Side-chain substitutions in a minibinder against a DUF370 protein

Target, a DUF370 domain-containing protein from a Candidatus Aminicenantes bacterium: MDTVNIGYNNSVMLERIVAVINAEGNAARKLRTAAYSKYKLVEATKGKKTRSMIVMDSGHLVLSILTCETLNERIKRADEIIQVVEPEKVTVNINGINHEI

Starting minibinder, 85 residues: DAERRRRLVLEARYVYRRFRRLGDQAERAGADRDLLDEVAGNYSDSTERFAVSFAGGEPEAGLRAARRSLARVEREFERFRRRRR

This is the structural model for those sequences.
Amino acid sequence: MDTVNIGYNNSVMLERIVAVINAEGNAARKLRTAAYSKYKLVEATKGKKTRSMIVMDSGHLVLSILTCETLNERIKRADEIIQVVEPEKVTVNINGINHEI
Amino acid sequence: DAERRRRLVLEARYVYRRFRRLGDQAERAGADRDLLDEVAGNYSDSTERFAVSFAGGEPEAGLRAARRSLARVEREFERFRRRRR
Repeated sequence: MDTVNIGYNNSVMLERIVAVINAEGNAARKLRTAAYSKYKLVEATKGKKTRSMIVMDSGHLVLSILTCETLNERIKRADEIIQVVEPEKVTVNINGINHEI
Repeated sequence: DAERRRRLVLEARYVYRRFRRLGDQAERAGADRDLLDEVAGNYSDSTERFAVSFAGGEPEAGLRAARRSLARVEREFERFRRRRR
């Protein structure tokens, strides 16, 4: 089970993330309004400035003090690890040649 | 249903992964600031658009739009590469 730290002692499941977006702008306002009206707004900022927002496949909107850049880097790393550990094909190298098993 | 929505999210994550790889490729190929900004901007716009579409109950439309945006930027990068050669 892979998680992404989103600031402080808070984490979200990598596979449940729909999108990470900037906290500023029209899209952000629409998403905050919708999540608030449905009681799905989660503040994980400890009162500090919100810099990014994580849209979860549950419909929850999680507010974070981390930037989109920071979160995207963490997601990129996690995706690369998953891709390496869980290859579509398993191979073994024999005489310098990769073979699928 | 929930399984379908999860599958669409996984497909969107694949699109985002390709955007990130494209940005890395463009940097390594020496793309100018304009092209790098275009890749980054389309990535950001696509994630925002998908997020809004997903929240609004139309995740398929959002995914189609994201795929089109990626394809457009990939073609622009390929044009850059050919002209450099």

The site on the target combined a nonpolar surface, including strand residues Val18 and Ile21 and helical residues Ala27 and Leu31, with a charged patch at Lys76 and Asp79. The binder's first helix faced the charged patch, where its Arg13, Arg17 and Arg20 paired with the target's Asp79, and its Asp24 with Lys76. Its second helix laid Glu48, Phe50, Val52 and Phe54 against the nonpolar surface.

All structures and binding outcomes described here were predicted by computation, and none was measured experimentally. Each variant was made from the best design so far, called the baseline, and compared with it. Substitutions always refer to the binder.

Phe50→Ile, in the second helix, weakened the modelled interaction. The phenyl ring had rested on the target's Val18, which the smaller isoleucine only grazed. The binder's Val9 also left Val18, and its Arg20 lost the salt bridge to Asp79. New contacts, including hydrogen bonds to the target backbone at Ile17 and Val18, apparently did not make up for these losses.

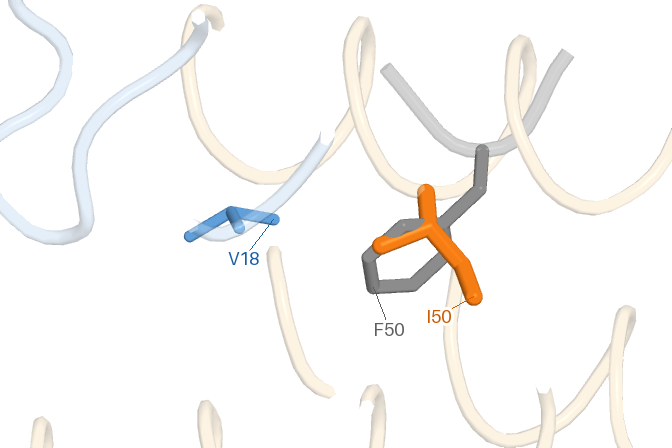
Phe50→Ile beside target Val18, with the old side chain in gray, the new one in orange and target residues in blue. Here and below, any dashes link polar atoms that lie close in one sampled model; the description keeps to bonds found in a majority of the models.

Val52→Ala was expected to hurt badly. Valine had fitted against Ala27 and Leu31 of the target, and with alanine the binder could no longer be placed reliably. Removing two methyl groups probably left too little side chain to fill this nonpolar space.

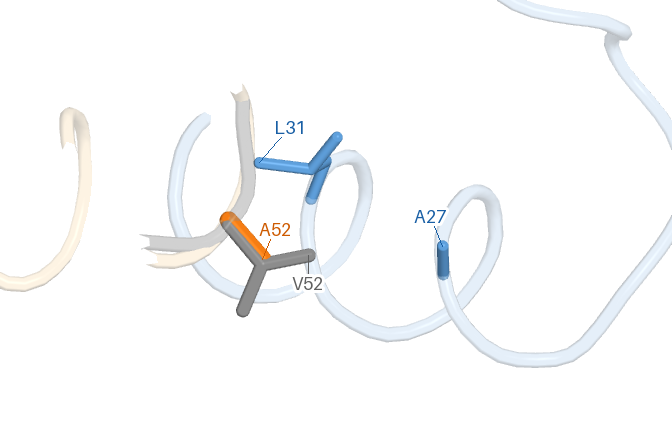
Val52→Ala, laid onto the baseline's pose, with target Ala27 and Leu31.

With Glu48→Asn, the modelled interaction became weaker. Asparagine lay against the target's Ile21 and Ala27 just as glutamate had, so the contacts did not explain the result. The loss of negative charge may have mattered, although the glutamate had formed no salt bridge with the target.

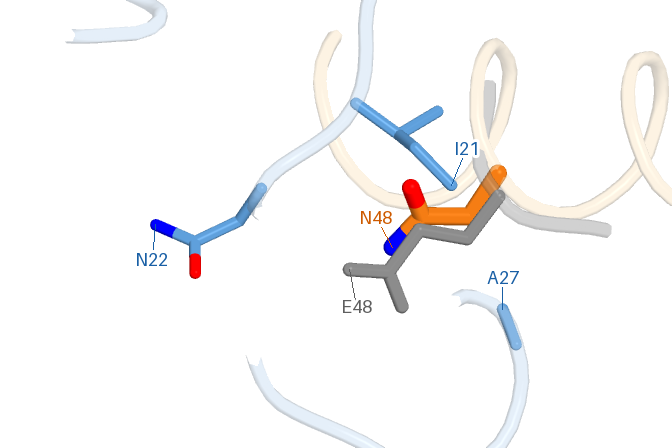
Glu48→Asn near target Ile21, Asn22 and Ala27.

Phe54→Asn made the modelled interaction much weaker. Phenylalanine had covered the target's Val18 and leaned on Asp57, whereas the variant had no dependable docking position. A small polar amide is a poor replacement for an aromatic ring on a nonpolar surface, which was the likely cause.

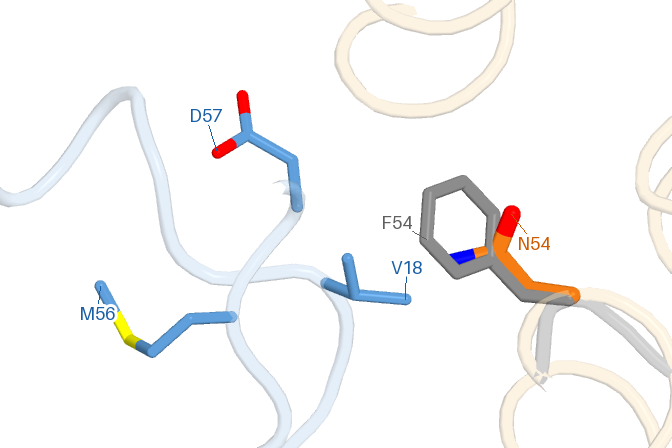
Phe54→Asn, superimposed on the baseline's pose, with target Val18, Met56 and Asp57.

Ala51→Tyr was expected to hurt severely. In the second helix, this alanine had sat at the edge of contact with the target's Ala19, Ile21, Leu31 and Val55. With tyrosine, the arrangement of the complex became uncertain. Light contact with several neighbors can indicate a confined space, and this one probably had no room for a ring.

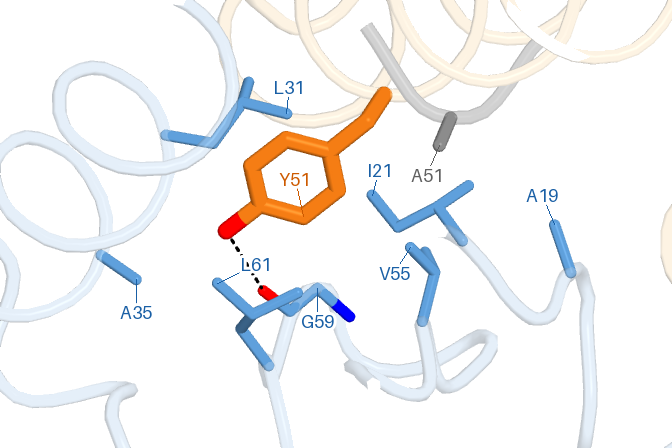
Ala51→Tyr among target residues including Ala19, Ile21, Leu31 and Val55.

Near the start of the first helix, Arg6→Tyr gave a weaker modelled interaction. The arginine had been close to the target's Arg16, an apparently unfavorable meeting of positive charges. Tyrosine removed that pairing and settled against Arg16, so the local contacts offered no reason for the decline.

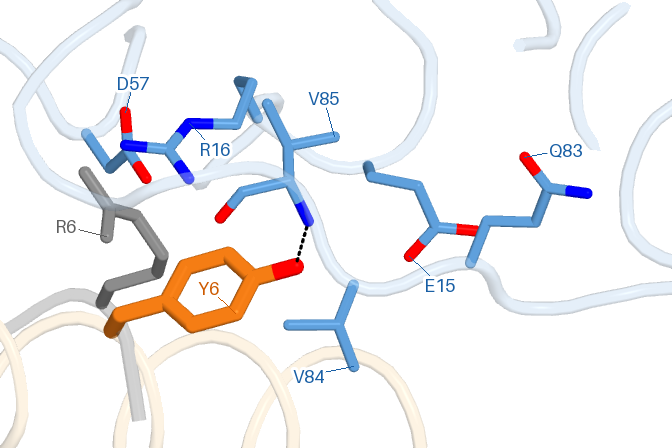
Arg6→Tyr with nearby target residues including Glu15, Arg16 and Asp57.

Val52→Ile was expected to hurt. Isoleucine kept valine's contacts with the target's Ala27 and Leu31 while adding one carbon. Taken with the alanine variant, this suggested a closely sized space, in which a smaller side chain left a gap and a larger one fitted less comfortably.

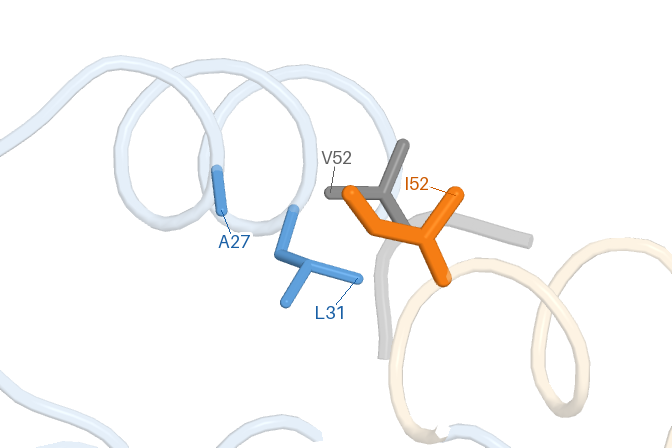
Val52→Ile against target Ala27 and Leu31.

The modelled interaction weakened sharply with Ala55→Lys. This second-helix alanine had just brushed the target's Leu31 and Lys38, and the lysine variant yielded no trustworthy placement. A long, positively charged side chain was plausibly ill suited to lying between a nonpolar leucine and another lysine.

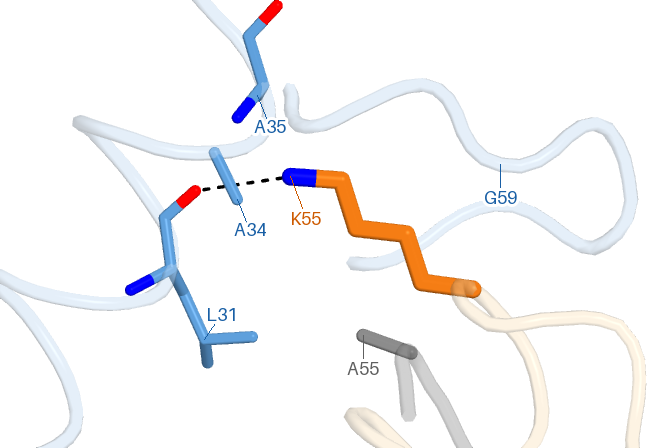
Ala55→Lys near target Leu31, Ala34, Ala35 and Gly59.

Arg6→Gly was also expected to hurt. Glycine ended the close approach to the target's Arg16 and made no persistent contact of its own. Thus neither replacement gained from removing the like charge. Arginine may have supported the binder's helix or its overall charge balance, but the contacts left the question open.

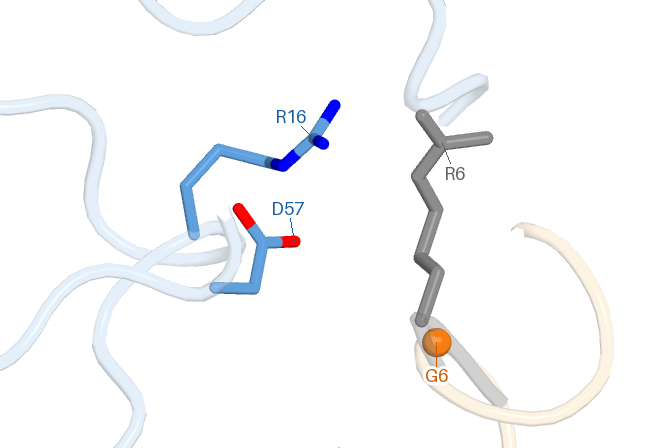
Arg6→Gly near target Arg16 and Asp57.

Arg20→Glu left the modelled interaction essentially unchanged, and the baseline was kept. This first-helix arginine had lain along the target's Lys76 and formed a salt bridge with Asp79, while glutamate only skimmed Asn72 and Lys76. The binder's Arg6 also moved away from the target's Arg16. The salt bridge seemed dispensable, perhaps because the binder's Arg13 and Arg17 already engaged Asp79.

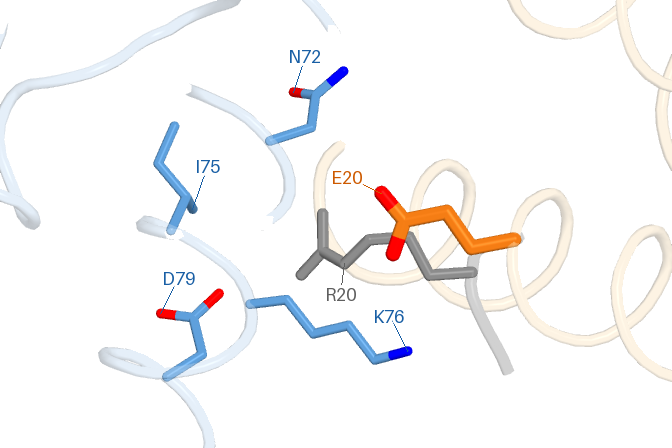
Arg20→Glu beside target Asn72, Ile75, Lys76 and Asp79.

Arg13→Tyr, in the same helix, was expected to hurt greatly. Arginine had both lain against the target's Leu14 and paired with Asp79, and without it no convincing complex emerged. Its flexible hydrocarbon stem and charged tip probably served these unlike neighbors in a way that a rigid, neutral ring could not.

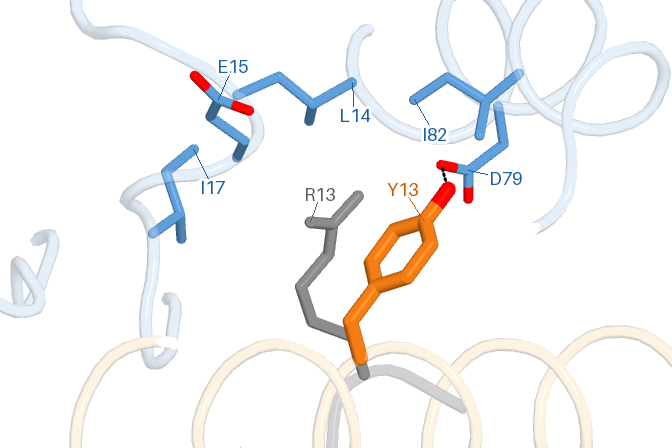
Arg13→Tyr with target residues including Leu14, Glu15, Ile17 and Asp79.

Under Arg20→Ile, the modelled interaction grew weaker. Isoleucine gave up the salt bridge to Asp79 and pressed on the target's Asn72 and Lys76, and the binder shifted. Its Tyr16 and Ala51 gained contacts with Ala19 and Leu31, respectively, but its Arg13 left Leu14 and its Phe54 left Val18. Because glutamate had lost the same salt bridge harmlessly, the displacement was the more likely cause.

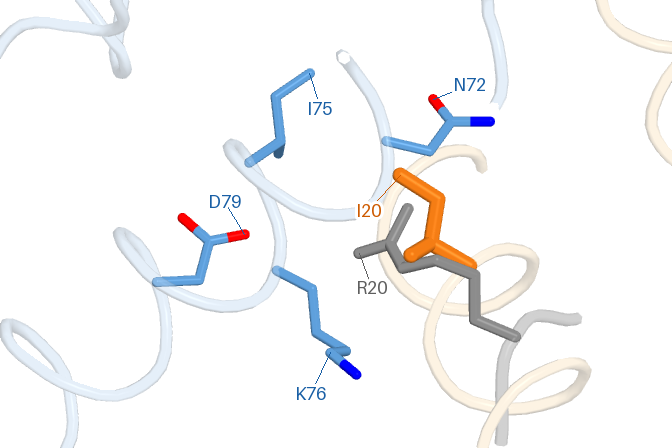
Arg20→Ile beside target Asn72, Ile75, Lys76 and Asp79.

Glu48→Val produced a far weaker modelled interaction. Glutamate had rested on the target's Ile21 and Ala27, yet the nonpolar valine left the binder without a well-defined position. Like asparagine, it removed the negative charge, and its branching near the backbone may have worsened the fit. Nonpolar neighbors did not necessarily call for a nonpolar side chain.

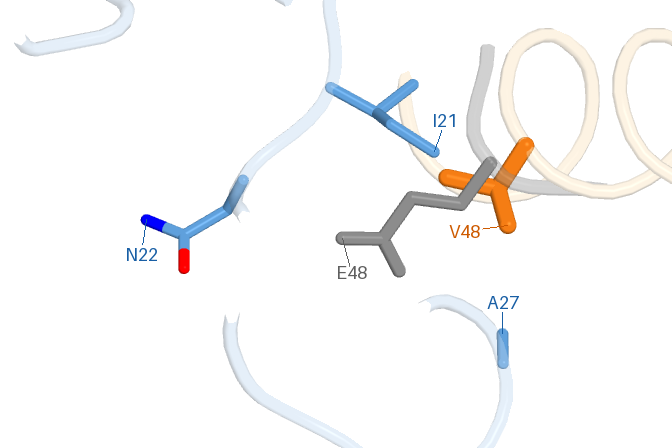
Glu48→Val near target Ile21, Asn22 and Ala27.

Ala12→Leu, in the first helix, was expected to hurt. Alanine had made no lasting contact, whereas leucine reached the target's Val18, and the binder's Phe54 gained a contact with the target's Val55. However, the binder's Arg13 lost its contact with Leu14, as it had with Arg20→Ile. The added bulk may have disturbed a neighbor worth more than the new packing.

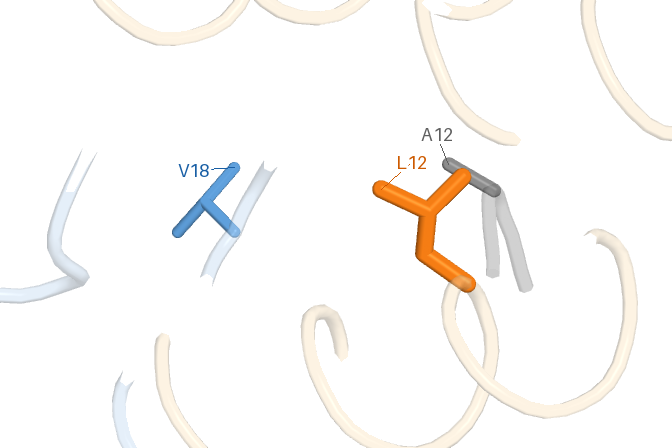
Ala12→Leu beside target Val18.

Glu48→Asp strengthened the modelled interaction and became the new baseline. Aspartate, one methylene shorter, stayed against the target's Ala27 but no longer reached Ile21. Since the similarly sized asparagine had been unfavorable, as had valine, the position appeared to prefer a negative charge on a short side chain. No charged partner on the target explained that preference.

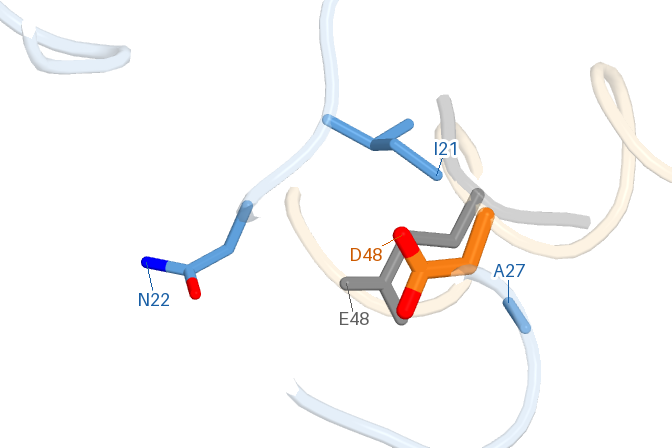
Glu48→Asp near target Ile21, Asn22 and Ala27.

Against this baseline, Glu11→Val was expected to hurt, so Glu11 was retained. Neither side chain made steady contact with the target from this first-helix position. Any explanation therefore had to be indirect, such as the lost charge or valine's lower tendency to form a helix.

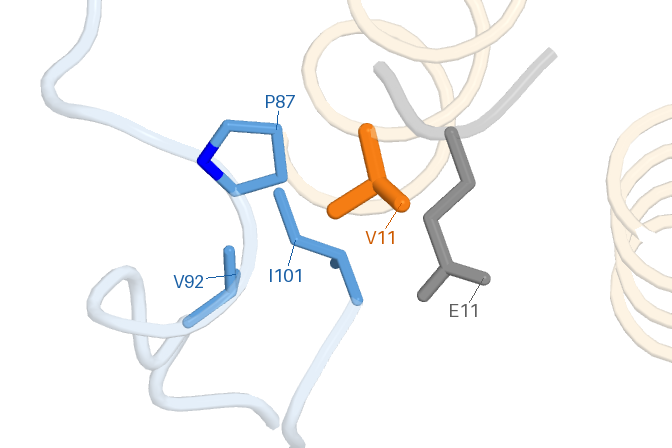
Glu11→Val with target Pro87, Val92 and Ile101.

Ala55→Val was expected to help, and it joined Asp48 in the baseline. Where alanine had scarcely reached the target's Leu31, valine sat firmly against it. The binder's Tyr16 also gained a hydrogen bond to the backbone of the target's Val18. In contrast to the long, charged lysine, a compact nonpolar side chain seemed to fill the available space.

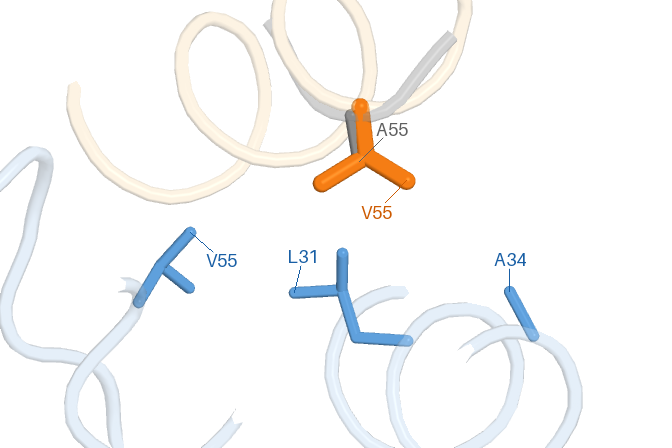
Ala55→Val with the target's Leu31, Ala34 and Val55.

The best design overall carried Glu48→Asp + Ala55→Val. Its modelled interaction was much stronger than that of the starting design, and its interface was predicted with confidence.

Final sequence: DAERRRRLVLEARYVYRRFRRLGDQAERAGADRDLLDEVAGNYSDSTDRFAVSFVGGEPEAGLRAARRSLARVEREFERFRRRRR

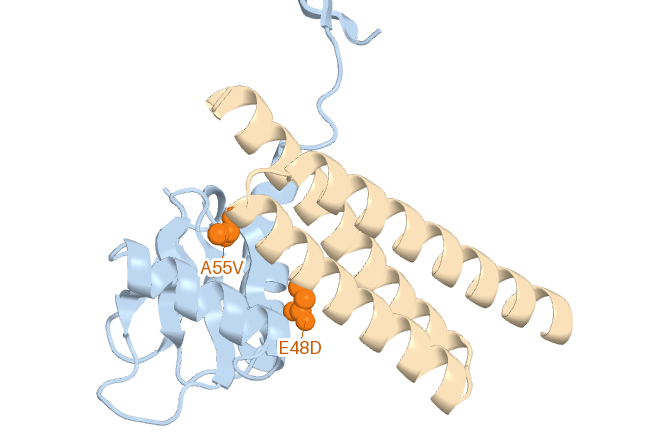
The whole final complex, with the target in pale blue, the binder in pale orange and the side chains that differ from the start as orange spheres.

Taken together, the predictions favored closely sized nonpolar side chains on the binder's second helix. Aromatic Phe50 and Phe54 covered the target's Val18, Val52 fitted against Ala27 and Leu31, and the binder's Val55 added packing on Leu31. Position 51 did better with alanine than with tyrosine, and position 48 did best with a short acidic residue beside the target's Ala27.

On the first helix, the predictions favored arginine at position 13, where it paired with the target's Asp79, lay against Leu14 and, in the final design, hydrogen-bonded to that residue's backbone. The binder's Val9 and Tyr16 contacted the target's Val18, while Arg17 and Asp24 formed salt bridges with Asp79 and Lys76, respectively, though none of these positions was varied. Position 20 accepted either charge but fared worse with isoleucine.

The changes to avoid, according to the predictions, were shrinking the side chains at 50, 52 or 54, adding bulk at 12, 51 or 52, placing lysine at 55, and removing the charge at 6, 11, 13 or 48. A new contact was no guarantee of stronger predicted binding, particularly when an established one was lost in exchange.